Student: How does a binder grip a helical surface where leucines and aromatic rings lie among charged side chains? That is the problem posed by this rubrerythrin diiron-binding domain-containing protein from Bacillota.

The target: MYWVNPYWSRAAFQPVWATSTPQALDMIKEAVQGERNDELFYDELIKLAPNSEQAAIIASIRDDEREHNRMFRGIYKELTGQDIRGISNEQYQRVESYTTGIQRALQGELSAVEKYRQIWFGLPVGIYRDTVGGIILDELKHASKYNYLFTLNR

The starting 67-residue minibinder: MDEDLIEKKLAAIREIERISDAAKEHQRRNPEGGLPNHEVFVQAFEQIERVYEADPELNAAYRAARQ

The predicted pose of the binder on its target:
């Protein structure tokens, strides 16, 4: 038993799906290049929040995600010698309502957990892998916060 | 509004925050890394699972998103 309940045990057993270090670095780059759309999304949710308490929760998630982007940029630079440049080509999709936006955020956080576990498997044992482990814990924290916000507003 | 469900979700958030803070402190104390804190991840995932088990509608959505 590696890390988790049955969902995570199956994900942890994906050594046949193990990410190579070059693949992990590509995924880090893609995560960072999504920053512009992520910032637009957080700003939209914060403006749509029904009260300051919920806006503050979303702002705390945004602040964590900014730190995660700095950490990913740092890992990429240390391992490749290069800075990440460019932005995602994905079209930003506006939020239709606060509740649908929170649901999208929750699913996005859970998807990020899966993706960051693949990055984790592609990094050598050491500080960079441990750093991604901390990011995964933060994504679980964010998923719990969006879960709570959805319940308040559904 | 289910006040018991709300309190369970708030408790899970507080617990995951404690777990995350402890993991970050462990990382600060071990700057070379290489010692995974397996139990920390197990505890965090168990908190998430408890919350989803208590909320069937979101649990169904969670399972669908992971397919």
């Amino acid at each position: 038993m590696y890390w988790v309940n049955p969902y995570w045990s199956r994900a942890a057993f994906q050594p046949v799906w193990a990410t190579s270090t070059p693949q992990a670095l590509d995924m880090i780059k893609e995560a960072v290049q999504g920053e512009r759309n992520d910032e637009l999304f957080y700003d939209e949710l914060i403006k749509l929040a029904p009260n300051s308490e919920q806006a503050a929760i979303i702002a705390s998630i945004r602040d964590d995600e900014r730190e995660h982007n700095r950490m990913f940029r740092g890992i990429y630079k240390e391992l490749t010698g290069q800075d990440i440049r460019g932005i995602s080509n994905e079209q930003y999709q506006r939020v239709e309502s606060y509740t649908t936006g929170i649901q999208r955020a929750l699913q996005g956080e859970l998807s990020a957990v899966e993706k960051y576990r693949q990055i984790w498997f592609g990094l050598p044992v050491g500080i960079y892998r441990d750093t991604v482990g901390g990011i995964i814990l933060d994504e679980l924290k964010h998923a719990s916060k969006y879960n709570y916000l959805f319940t308040l507003n559904r | 509004m289910d006040e018991d469900l709300i309190e369970k979700k708030l408790a899970a958030i507080r617990e995951i925050e404690r777990i995350s803070d402890a993991a970050k402190e462990h990382q600060r104390r071990n700057p070379e890394g290489g010692l995974p804190n397996h139990e920390v991840f197990v505890q965090a995932f168990e908190q998430i699972e408890r919350v989803y088990e208590a909320d069937p509608e979101l649990n169904a959505a969670y399972r669908a998103a992971r397919q």

Tutor: It has to cover the greasy patches while giving nearby polar groups partners or access to water. All structures and outcomes here are computed, from comparisons of predicted interfaces, and none is measured.

Student: Substitutions are always in the binder, and the residues they touch are the target's. The first trial is Ile13Ala + Tyr52Phe. Ile13, in helix 1, lies against Ser144, Lys145 and Tyr148; Tyr52, in helix 2, grazes Leu106, Leu110 and Asn147. Is this an upgrade?

Tutor: Yes, a large predicted upgrade, and it becomes the incumbent, the design that further substitutions build on. Phe52 settles against both leucines, while Ala13 keeps only Ser144. Shedding a hydroxyl and some bulk may let the helices seat better, though neither substitution can be credited alone.

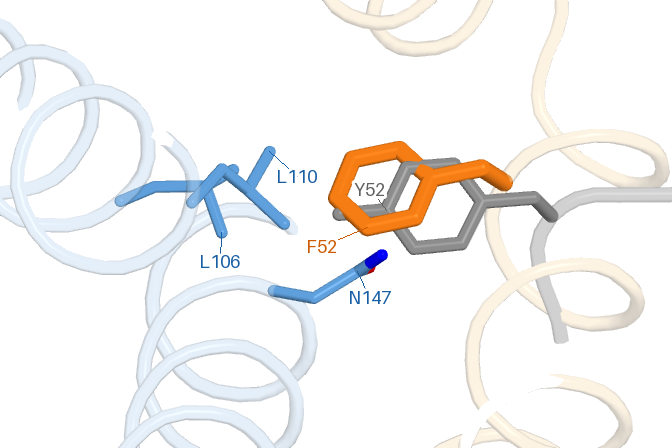
Tyr52Phe beside target Leu106, Leu110 and Asn147, with the old side chain gray, the new one orange and target residues blue. These views use one predicted model apiece and draw its polar contacts as dashes; a bond that most other predictions lack is treated as absent in the text.

Student: Ile48Leu + Phe52Val alters that ring and a helix 2 neighbour touching Leu140, Ala143 and Ser144. Does this variant bind less well than the incumbent?

Tutor: Yes, less well in the model. Leu48 loses Leu140, and Val52 leaves the leucines for target Trp3. Poorer hydrophobic coverage is the likely cost.

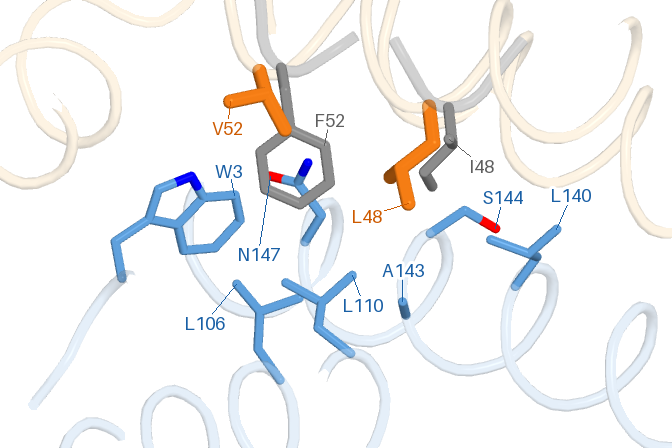
Ile48Leu + Phe52Val with target Trp3, Leu106, Leu110 and Leu140.

Student: Gln27, in helix 1, hydrogen-bonds to the backbone of Asp130. Is binding impaired by Gln27Asn?

Tutor: Not at all; predicted binding is enhanced, making this the incumbent. Asn27 keeps that bond and adds contact with Ile127, while binder Asn37 gains a hydrogen bond to Trp120. The shorter amide may draw this region closer.

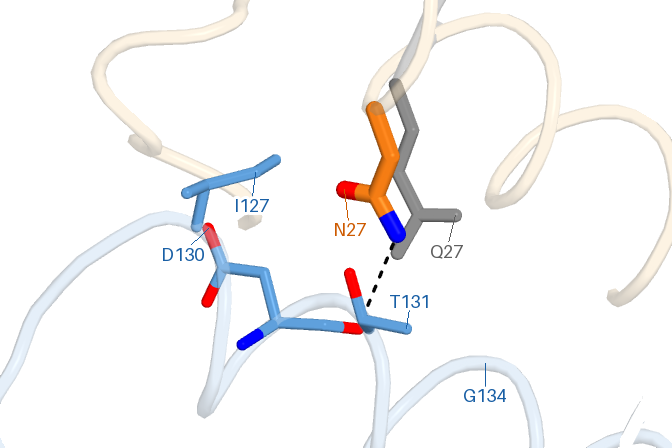
Gln27Asn with target Ile127 and Asp130.

Student: Asp55, in the loop before helix 3, forms a salt bridge with Arg154. Does Asp55Leu favour binding or disfavour it?

Tutor: The prediction disfavours it. Leu55 finds no steady partner, so the charge pair is apparently lost without compensation.

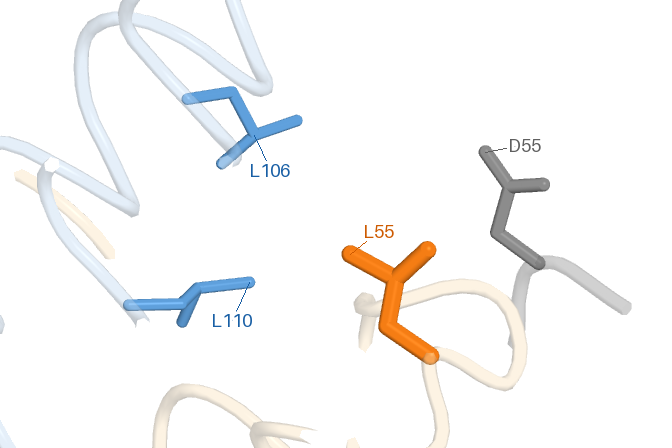
Asp55Leu with target Leu106 and Leu110, the old binder laid onto the new pose.

Student: Lys9, in helix 1, hydrogen-bonds to Asn147 and Thr151 and lies along Tyr148, near the like-charged Arg154. Is binding increased, decreased or unchanged by Lys9Gln?

Tutor: Decreased, as modelled. Gln9 keeps Tyr148 and Thr151 but loses Asn147. Lysine's reach may be worth more than relief from repulsion.

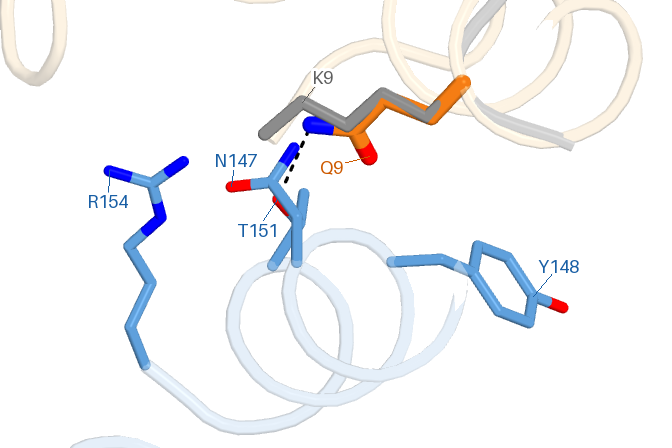
Lys9Gln with target Asn147, Tyr148, Thr151 and Arg154.

Student: Glu53, in helix 2, rests against target Trp8. How would Glu53Trp change engagement?

Tutor: It is expected to weaken it. Trp53 only skims Trp8, and binder Ile48 loses Leu140. The bulky ring may disturb neighbouring packing.

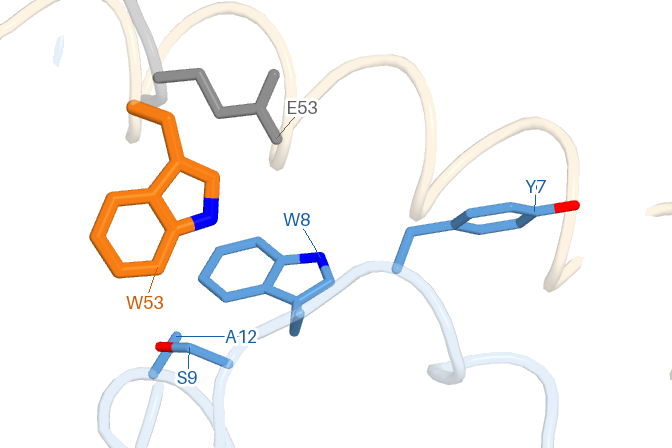
Glu53Trp with target Tyr7, Trp8, Ser9 and Ala12.

Student: Asn27Leu + Leu35Asn replaces two residues hydrogen-bonded to Asp130, the loop residue Leu35 through its backbone. Is it an upgrade?

Tutor: No, more of a predicted sidegrade, so the incumbent stays. Leu27 grazes Asp130 and Gly134, and Asn35 has no steady partner. The pose shifts, and a new salt bridge from binder Asp21 to Lys141 may offset the losses.

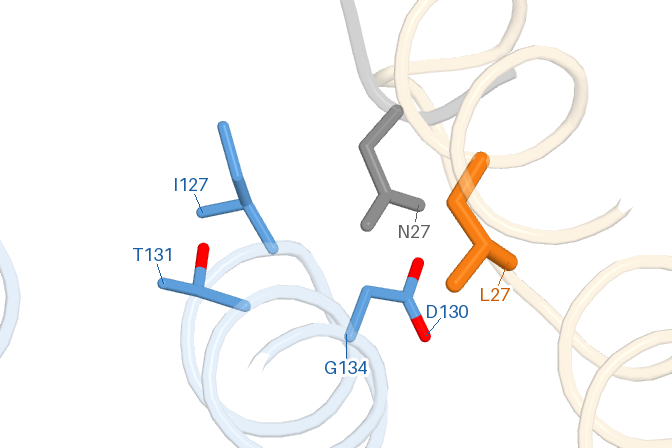
Asn27Leu with target Ile127, Asp130 and Gly134.

Student: Glu49, in helix 2, also touches target Trp8. Does Glu49Leu bind less well than the incumbent?

Tutor: Yes, less well by prediction. Leu49 meets target Trp3 in a shifted pose, and binder Asn27 loses Ile127. Such distant losses may outweigh the new hydrophobic contact.

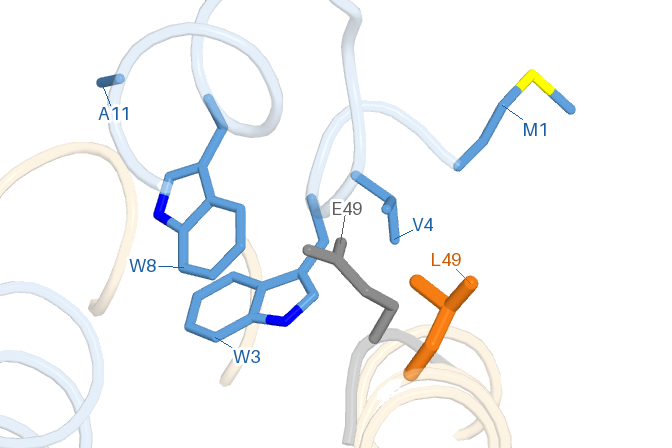
Glu49Leu with target Trp3, Val4 and Trp8.

Student: Glu17, in helix 1, touches Lys141 and pairs with Lys145; Asn37, in helix 2, hydrogen-bonds to Trp120 and Asp130. Is binding impaired by Glu17Asp + Asn37Arg?

Tutor: Yes, severely impaired in the model. Asp17 pairs with both lysines, but Arg37 has no steady contact, and the shifted pose breaks binder Asn27's bond to Asp130. Disrupting that polar cluster is a plausible cause, though either substitution could be responsible.

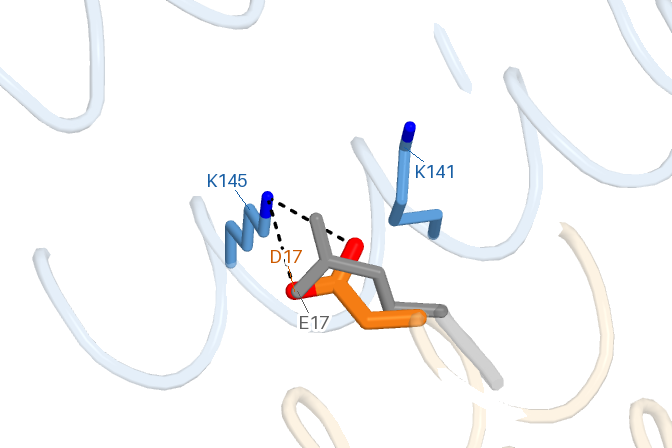
Glu17Asp with target Lys141 and Lys145.

Student: Phe41, in helix 2, sits against Trp120, Gly133, Ile136 and Leu137; terminal Gln67 brushes target Gln14. Does Phe41Trp + Gln67His favour binding or disfavour it?

Tutor: It disfavours computed binding. Trp41 keeps the same partners, His67 has none, and binder Leu35 loses Asp130. The larger ring might displace the nearby loop, but its effect is not isolated.

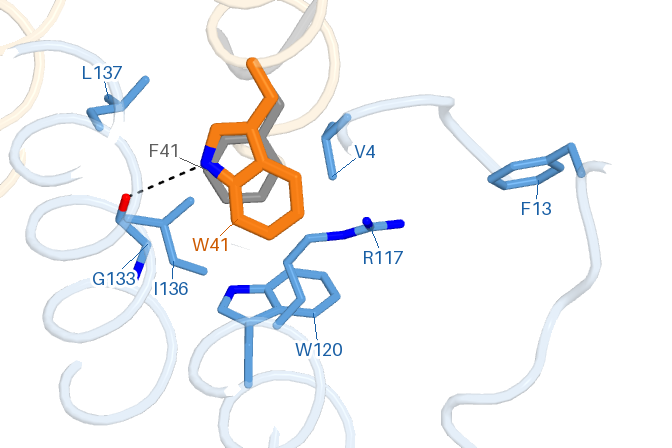
Phe41Trp with target Trp120, Gly133, Ile136 and Leu137.

Student: Leu10, in helix 1, leans on Tyr148; Val51, in helix 2, just reaches Asn147. How would you classify binding after Leu10Gln + Val51Ile?

Tutor: Predicted to be about unchanged. The pose shifts, with Gln10 still on Tyr148 and Ile51 lacking a steady partner. That tyrosine contact seems not to require leucine.

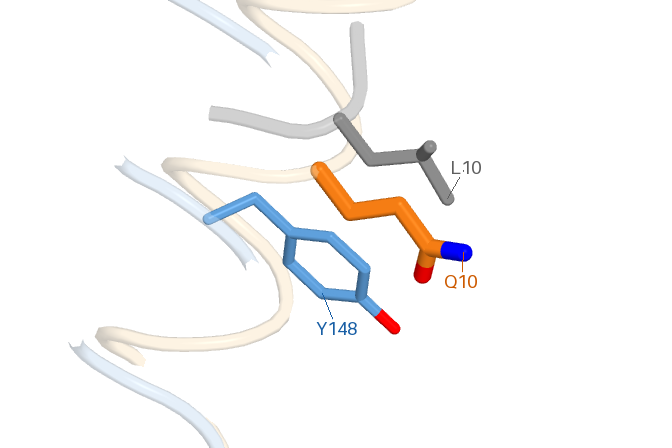
Leu10Gln with target Tyr148.

Student: Lys9Trp replaces the lysine bonded to Asn147 and Thr151. How would it change engagement?

Tutor: It greatly weakens modelled engagement. Trp9 touches Asn147 and Tyr148 and makes a backbone hydrogen bond with Ser144, but lysine's bonds are gone. The pose shifts and binder Glu17 loses its salt bridge to Lys145, suggesting the ring is too bulky here.

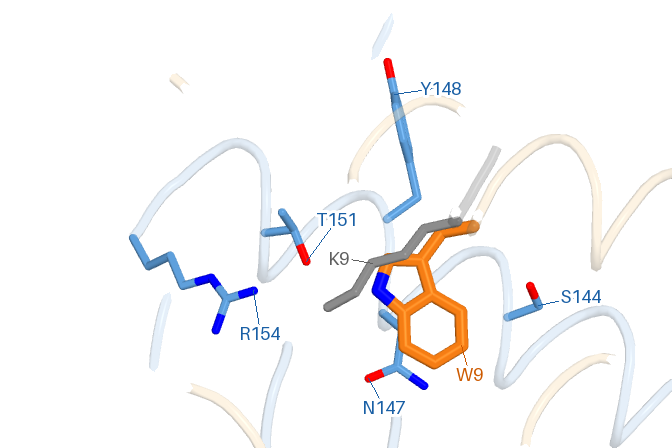
Lys9Trp with target Ser144, Asn147, Tyr148 and Thr151.

Student: Arg63, in helix 3, makes glancing contact with target Trp8. Is Arg63Lys an upgrade?

Tutor: No, a sidegrade by prediction. Lys63 has no steady contact; a charge-preserving swap at the rim probably puts little at stake.

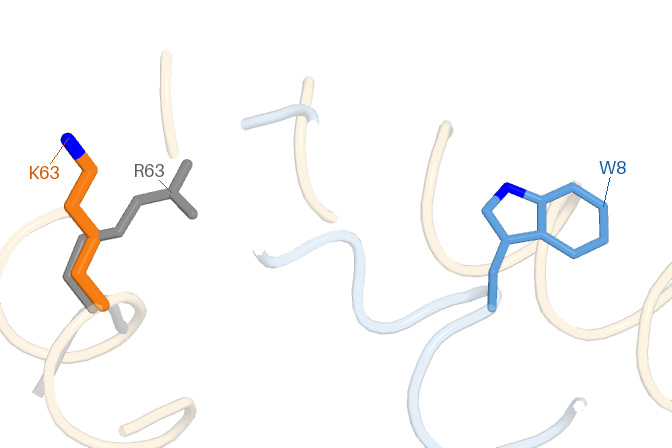
Arg63Lys with target Trp8.

Student: Asn27Ser shortens the residue touching Ile127 and Asp130. Does this variant bind less well than the incumbent?

Tutor: Yes, less well, as computed. Ser27 loses both partners, the pose shifts, and binder Asn37 parts from Trp120. Serine may be too short to support this arrangement.

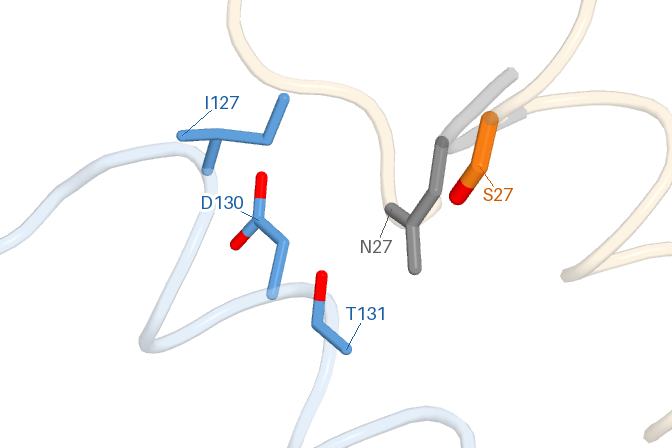
Asn27Ser with target Ile127, Asp130 and Thr131.

Student: Glu57, in helix 3, touches Phe150 and forms a salt bridge with Arg154. Is binding impaired by Glu57Gln?

Tutor: No, predicted binding is preserved, and the incumbent stays. Gln57 keeps Phe150 and hydrogen-bonds to Arg154, which may suffice while binder Asp55 supplies the charge.

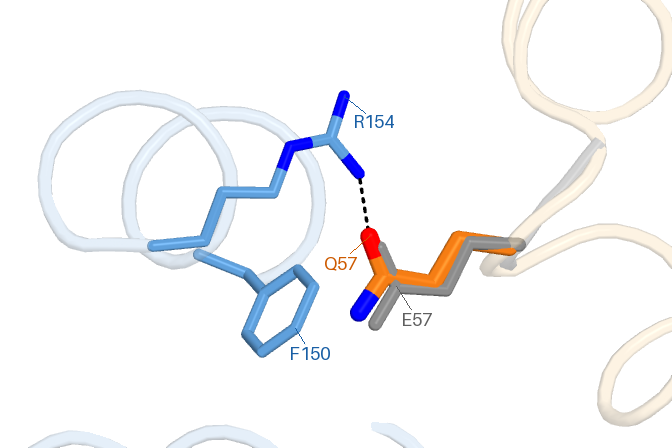
Glu57Gln with target Phe150 and Arg154.

Student: Glu49 touches target Trp8, and Phe52 meets Leu106, Leu110 and Asn147. Does Glu49Gln + Phe52Tyr favour binding or disfavour it?

Tutor: Disfavours it, in the model. Gln49 hydrogen-bonds to target Trp3's backbone and Tyr52 to Asn147, but the leucine contacts disappear. Polar bonds seem a poor trade for that packing, though the two effects cannot be separated.

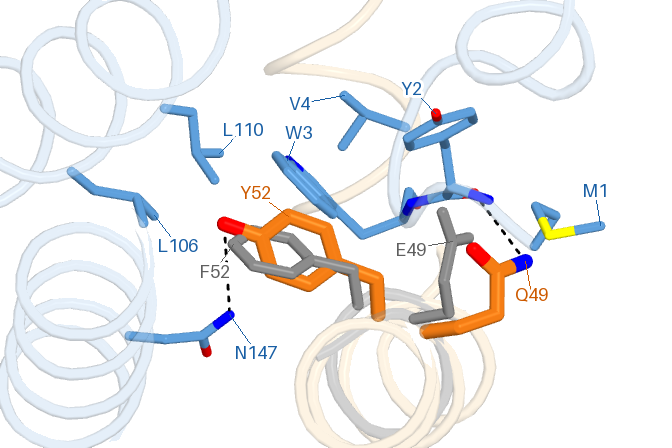
Glu49Gln + Phe52Tyr with target Trp3, Leu106, Leu110 and Asn147.

Student: Asp55Thr replaces the loop's partner for Arg154. Is binding increased, decreased or unchanged?

Tutor: Predicted to be decreased. Thr55 hydrogen-bonds to Asn147 and touches Phe150 but, like leucine, forfeits the salt bridge. Both results suggest the charge matters.

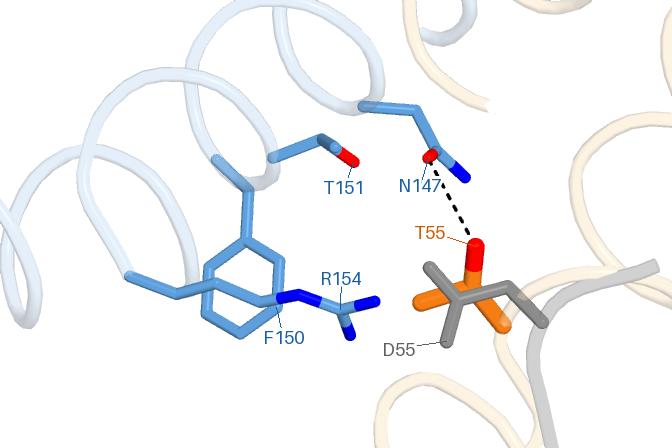
Asp55Thr with target Asn147, Phe150 and Arg154.

Student: Asn27 holds Ile127 and Asp130, while Ile48 covers Leu140, Ala143 and Ser144. How would Asn27Ile + Ile48Leu change engagement?

Tutor: It weakens predicted engagement. Ile27 touches Asp130 without a hydrogen bond, binder Asn37 loses its bonds, and Leu48 exchanges Leu140 for target Trp8. Both trials containing Leu48 fare worse, but neither isolates it.

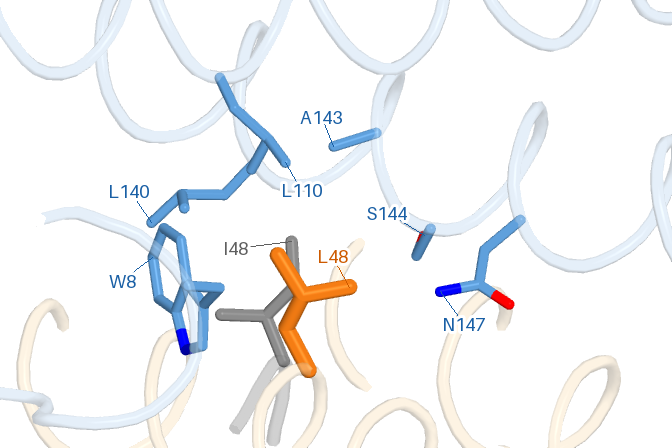
Ile48Leu with target Trp8, Leu140, Ala143 and Ser144.

Student: Leu10Ser + Glu49Ser shrinks the residues on target Tyr148 and Trp8. Is it an upgrade?

Tutor: No, a computed sidegrade. Ser10 keeps Tyr148 and Ser49 meets target Trp3. The pose shifts and binder Lys9 loses its hydrogen bonds; the contacts do not explain why that is tolerated here.

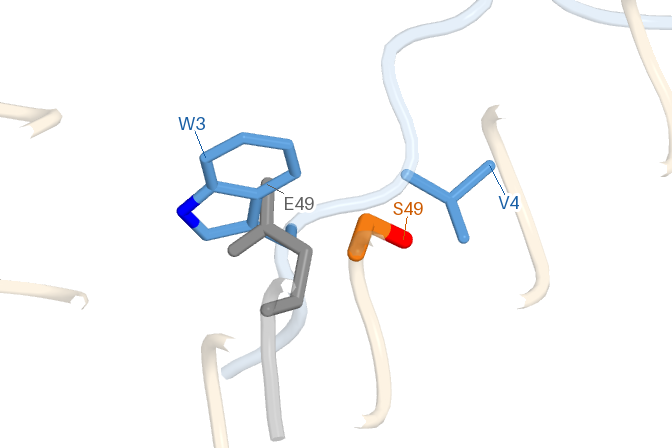
Glu49Ser with target Trp3 and Val4, the old binder laid onto the new pose.

Student: Which design is best overall?

Tutor: The one carrying Ile13Ala + Gln27Asn + Tyr52Phe. It is predicted to bind far better than the start, with a confidently modelled interface.

Its sequence: MDEDLIEKKLAAAREIERISDAAKEHNRRNPEGGLPNHEVFVQAFEQIERVFEADPELNAAYRAARQ

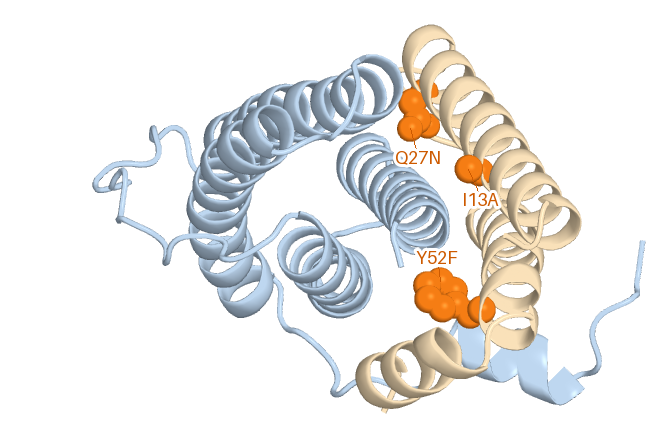
The whole final complex, with the target pale blue, the binder pale orange and side chains that differ from the start as orange spheres.

Student: So what does this target want from a binder?

Tutor: The predictions favour a closely fitted hydrophobic face on helix 2: Phe41 against target Ile136 and Leu137, Ile48 against Leu140, and Phe52 against Leu106 and Leu110, with a small Ala13 on helix 1 facing Ser144. Those preferences all come from paired substitutions.

Single substitutions support three polar binder positions: Asn27 at target Asp130's backbone, negatively charged Asp55 at Arg154, and long, slender Lys9 along Asn147 and Thr151. Binder Asn37 also looks worth keeping, although shifted poses sometimes make up for lost hydrogen bonds. Binder positions 10, 51, 57 and 63 tolerate the changes tried.

The predictions argue against tryptophan at binder positions 9 or 53, leucine at 49, serine at 27, a neutral residue at 55, and changes that pull position 52 off the target's leucine pair.